# Tuning an antibody against a Paraglaciecola isomerase

How can an antibody cover the greasy parts of a helical surface while satisfying the charges around them? That is the problem posed by this site on 5-carboxymethyl-2-hydroxymuconate isomerase from Paraglaciecola, where leucines and phenylalanines lie among acidic residues and lysines. All structures and outcomes here are model predictions, untested by experiment.

Target sequence: MPHCIIEYSKTLENKLSIKELVSLVHGSVFASELFDESSIKTRAIEFTHYQTGLSDSPFIHITLKILQGRDHQQKKDLTKLVSDKVSEFLQPPVSLTIEVVDIEKVSYKKRVIE

Starting antibody Fv: VH: QVQLVQSGAEVKKPGASVKVSCKASGYNFKYYNLNWVRQAPGQGLEWMGWIYAFLGKTNYAQKVQGRVTMTADTSTSTAYMDLRSLRSDDTAVYYCARNRVFINGTYIRGLDVWGQGTTVTVSS VL: DIVMTQTPLSLSVTPGQPASISCKSSQSVVDSDGDTYLYWYLQKPGQPPQLLIYEVSKRFSGVPDRFSGSGSGTDFTLKISRVEAEDVGIYYCMQNLQLPYTFGQGTKVEIK

HC and LC mark the antibody's heavy and light chains, and residues without either label belong to the target. Numbering runs sequentially along each chain rather than following an antibody convention.

## 1. LC Asp35→Gly

LC Asp35, in CDR-L1, rests against Lys80 and forms a salt bridge with it. Replacing it with glycine yields a binder predicted to be about equivalent to the starting design, which is retained.

Glycine makes no lasting contact, and HC Arg100 switches its salt bridge from Glu88 to Glu33. The lost pairing with Lys80 may be worth little, as is common for ion pairs that compete with water.

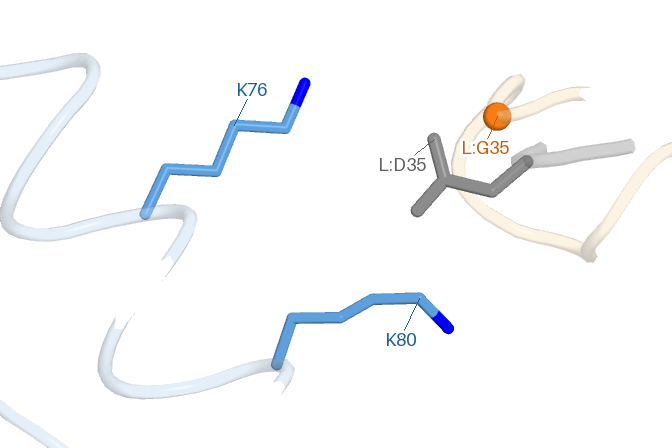
LC Asp35→Gly near Lys76 and Lys80, with the old side chain gray, the new one orange and target residues blue. Only one of the repeated predictions is pictured each time, with dashes for its possible hydrogen bonds; the discussion ignores those that don't recur across predictions.

## 2. HC Tyr52→Ala

HC Tyr52, in CDR-H2, lies against Leu24 and Phe89. The alanine variant is predicted to lower affinity sharply and is set aside.

Alanine reaches neither residue. Losing the ring probably leaves this hydrophobic patch poorly covered.

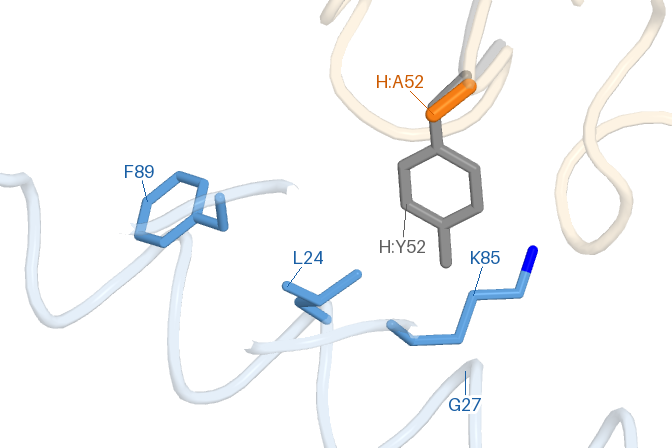
HC Tyr52→Ala with Leu24, Gly27, Lys85 and Phe89.

## 3. HC Lys57→Glu + LC Glu55→Asp

HC Lys57, in CDR-H2, pairs with Glu20 and leans on Phe89, while LC Glu55, in CDR-L2, only grazes Lys80. Once both substitutions are made, the binder is expected to grip more loosely, so the starting design stays.

HC Glu57 still touches Phe89 but puts a negative charge beside Glu20, and LC Asp55 makes no lasting contact. Turning attraction into repulsion is the likelier cause, although neither substitution is tested alone.

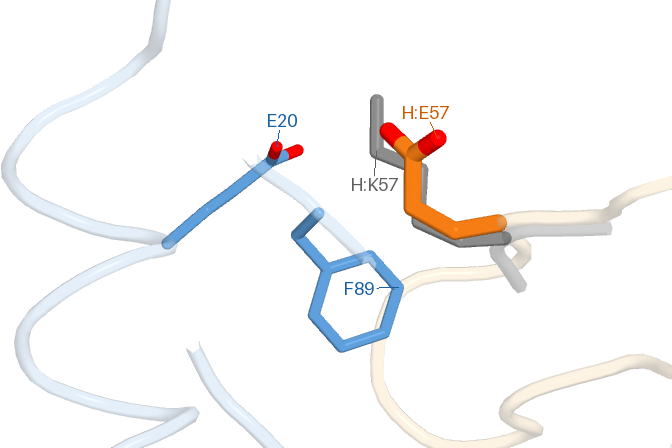
HC Lys57→Glu with Glu20 and Phe89.

## 4. HC Phe102→Met

HC Phe102, in CDR-H3, sits against Ser32, Asp77 and Leu81. The modeled complex suggests that methionine tightens binding, and this variant becomes the best design so far.

Methionine keeps the same partners. Nearby, HC Val101 gains contact with Ala31, and HC Arg100 trades Glu88 for Glu33. A flexible nonpolar chain may fit between the helices more comfortably than a rigid ring.

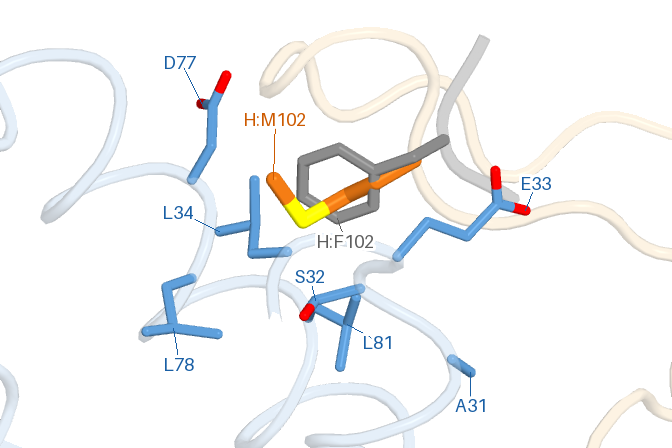
HC Phe102→Met among Ala31, Ser32, Glu33, Leu34, Asp77, Leu78 and Leu81.

## 5. HC Leu55→Gln

HC Leu55, in CDR-H2, touches Glu20, Ser23 and Leu24. Glutamine here yields a looser binder in the prediction and is not kept.

It still meets Glu20 and Leu24, and it adds a hydrogen bond to the Glu20 backbone. That bond apparently fails to repay the cost of placing a polar amide against a leucine.

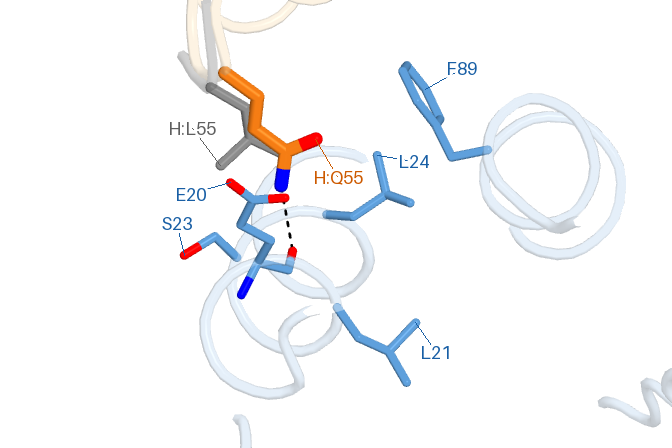
HC Leu55→Gln with Glu20, Leu21, Ser23, Leu24 and Phe89.

## 6. HC Phe54→Asp

HC Phe54, also in CDR-H2, lies over Ser23 and Gly27. The aspartate variant is predicted to enhance affinity and is carried forward with HC Met102.

Aspartate only brushes Ser23, so the contacts do not explain the gain. One possibility is that these small target residues offer a large ring little burial, making a water-friendly side chain preferable.

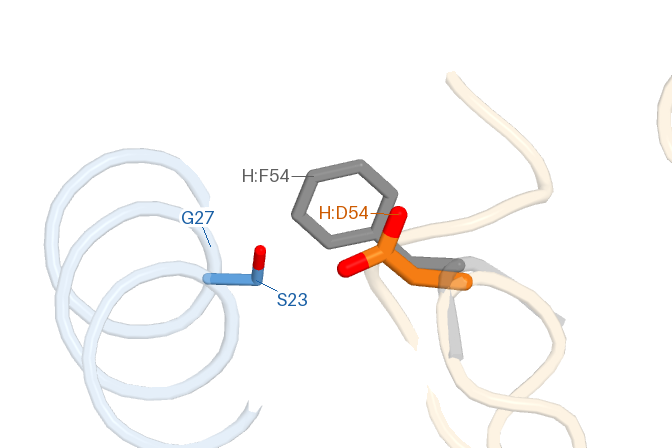
HC Phe54→Asp with Ser23 and Gly27.

## 7. HC Ala53→Pro + LC Phe60→Tyr

Neither HC Ala53, in CDR-H2, nor LC Phe60, in CDR-L2, has a lasting contact with the target. With both replaced, the binder is expected to grip more tightly, and the pair joins the best design so far.

The new residues also stay clear of the target, but HC Asp54 now hydrogen-bonds to Ser23. Proline may steady the loop and position its neighbor, though the gain cannot be assigned to either substitution.

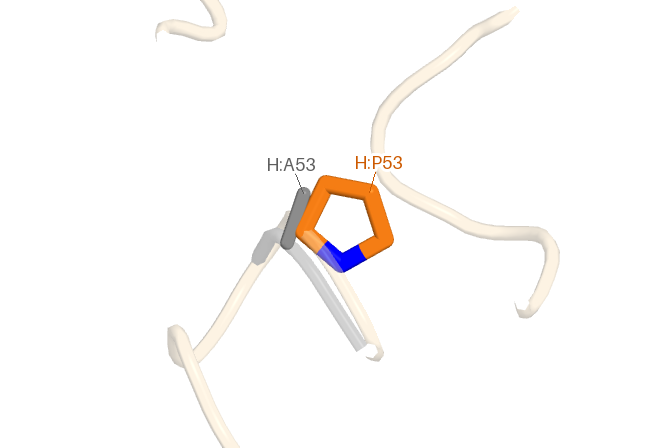
HC Ala53→Pro, with no target residue close enough to be drawn.

## 8. HC Tyr32→His + LC Val29→Leu

HC Tyr32, in CDR-H1, rests on Ala31 and hydrogen-bonds to Glu33. LC Val29, in CDR-L1, makes no regular target contact. The model suggests that this pair loosens binding greatly, and it is dropped.

Histidine keeps Ala31 but loses Glu33, while LC Leu29 remains out of contact. The bond from HC Asp54 to Ser23 and the contact of HC Met102 with Leu78 also disappear. Either substitution, or both, could be responsible.

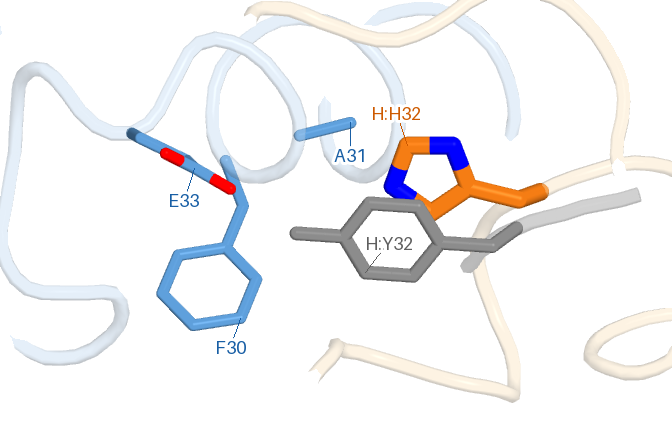
HC Tyr32→His with Phe30, Ala31 and Glu33.

## 9. HC Tyr52→Phe

HC Tyr52 now touches Lys85 as well as Leu24 and Phe89. Phenylalanine, which lacks only the hydroxyl, yields a binder predicted to be looser, so tyrosine stays.

The ring keeps the same partners, leaving no obvious explanation in the contacts. Taken with the alanine variant, this suggests that both ring and hydroxyl matter, the latter perhaps by suiting the patch's polar edge.

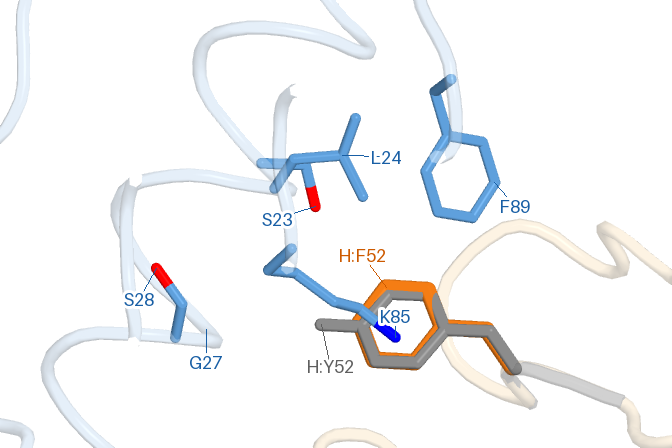
HC Tyr52→Phe among Ser23, Leu24, Gly27, Ser28, Lys85 and Phe89.

## 10. HC Gly105→Arg

HC Gly105, in CDR-H3, skims Leu34, Gln73, Gln74 and Asp77. The arginine variant has much lower predicted affinity and is discarded.

Arginine merely grazes Gln74 and Asp77, forming no salt bridge. Polar contacts shift elsewhere, with HC Asn33 leaving Lys85 for Glu88 and HC Arg100 releasing Glu33. The loop may need glycine's small size or backbone freedom to seat well.

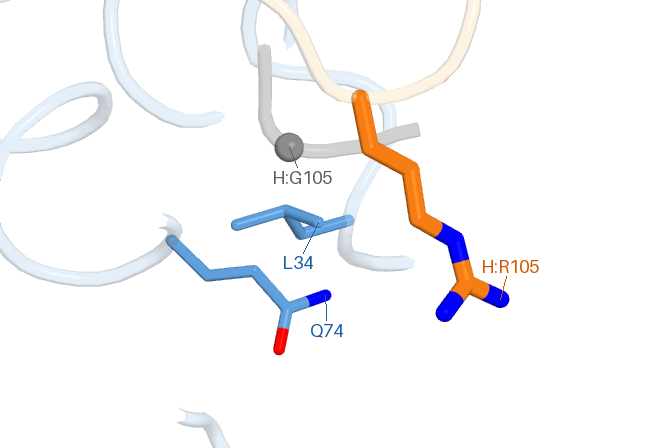
HC Gly105→Arg with Leu34 and Gln74.

## 11. HC Asn28→Thr

HC Asn28, in CDR-H1, touches Phe30 and hydrogen-bonds to Glu37. Once threonine takes its place, the binder is expected to grip about as tightly as the best design so far, which remains unchanged.

Threonine keeps Phe30 but gives up the hydrogen bond. That bond seems dispensable, perhaps because HC Tyr31 also engages Glu37.

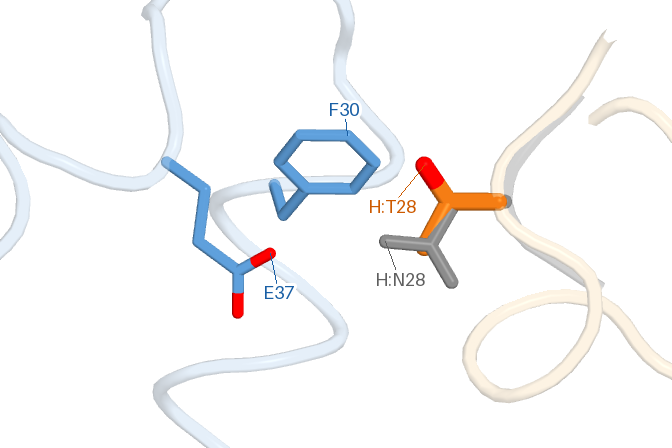
HC Asn28→Thr with Phe30 and Glu37.

## 12. HC Leu55→His

In the best design so far, HC Leu55 lies against Glu20 and Leu24. The modeled complex suggests that histidine loosens binding, so leucine is retained.

Histidine still touches Glu20 but exchanges Leu24 for Phe89. As with glutamine, a more polar side chain appears to be a poorer match for this hydrophobic patch.

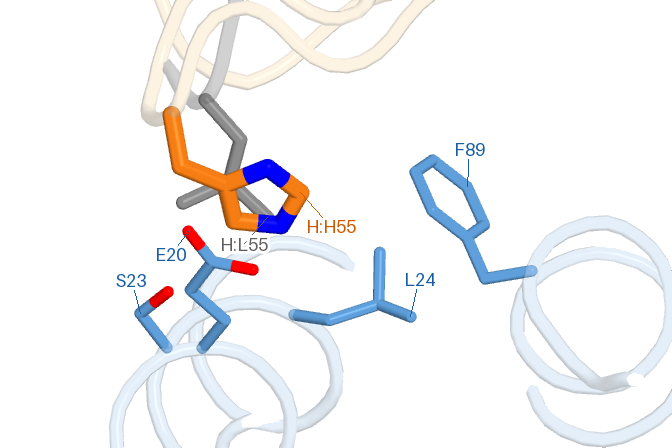
HC Leu55→His with Glu20, Ser23, Leu24 and Phe89.

## 13. HC Tyr107→Arg

HC Tyr107, in CDR-H3, spans Asp77, Lys80 and Leu81, hydrogen-bonding to Asp84 and, through its backbone, to Asp77. Arginine yields a binder computed to be roughly equivalent and is not adopted.

Of those partners it keeps only Lys80, which carries the same charge. A new backbone hydrogen bond between HC Gly105 and Ser32 may compensate, but the contacts do not fully explain this tolerance.

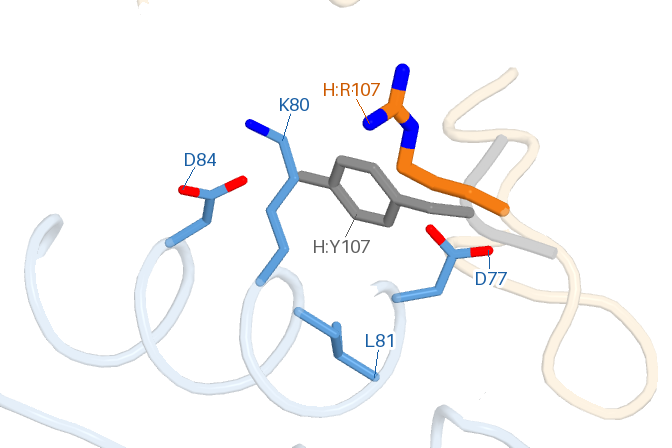
HC Tyr107→Arg with Asp77, Lys80, Leu81 and Asp84.

## 14. HC Tyr32→His

This variant changes HC Tyr32, the partner of Ala31 and Glu33, without altering the light chain. It is predicted to lower affinity and is not kept.

Histidine again holds Ala31 and loses Glu33, probably because it is shorter. HC Arg100 also leaves Glu33 for Glu88. The decline is smaller than in variant 8, suggesting that LC Val29→Leu adds to the penalty in that pair.

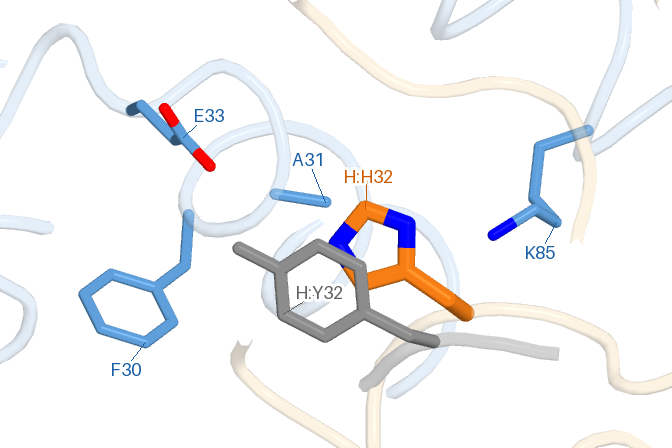
HC Tyr32→His with Phe30, Ala31, Glu33 and Lys85.

## What this target wants from a binder

The best design overall is variant 7, carrying HC Ala53→Pro + HC Phe54→Asp + HC Phe102→Met + LC Phe60→Tyr. It is predicted to bind far better than the starting antibody, with a confidently modeled interface.

Final antibody Fv: VH: QVQLVQSGAEVKKPGASVKVSCKASGYNFKYYNLNWVRQAPGQGLEWMGWIYPDLGKTNYAQKVQGRVTMTADTSTSTAYMDLRSLRSDDTAVYYCARNRVMINGTYIRGLDVWGQGTTVTVSS VL: DIVMTQTPLSLSVTPGQPASISCKSSQSVVDSDGDTYLYWYLQKPGQPPQLLIYEVSKRYSGVPDRFSGSGSGTDFTLKISRVEAEDVGIYYCMQNLQLPYTFGQGTKVEIK

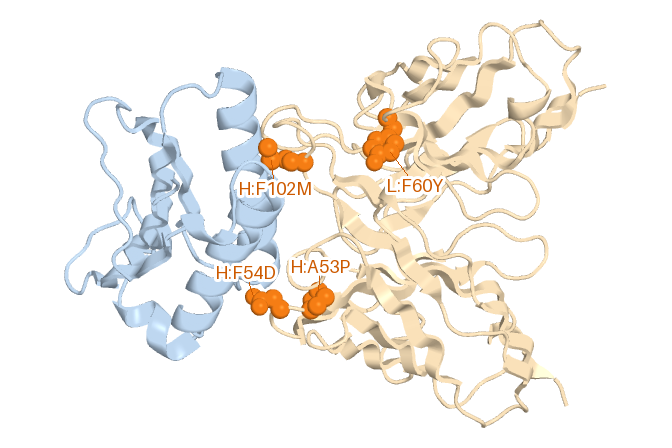
The whole final complex, with the target pale blue, the binder pale orange and side chains that differ from the start as orange spheres.

The predictions favor covering the Leu24 and Phe89 patch with HC Tyr52 and the nonpolar HC Leu55, with a positive side chain at HC 57 probably helping beside Glu20. They prefer flexible methionine at HC 102 near Leu78 and Leu81, a tyrosine at HC 32 that reaches Glu33, and glycine at HC 105. Beside Ser23, small polar HC Asp54 does better than phenylalanine, and HC Pro53 and LC Tyr60 help when introduced together.

LC Asp31, LC Asp33 and LC Asp35 all pair with Lys80 in the final model, although LC Asp35 appears dispensable in the starting design. HC 28 and HC 107 each tolerate the replacement tried. The predictions argue against trimming the tyrosines at HC 32 and HC 52, making HC 55 polar, putting bulky arginine at HC 105 and, less certainly, facing Glu20 with another acid.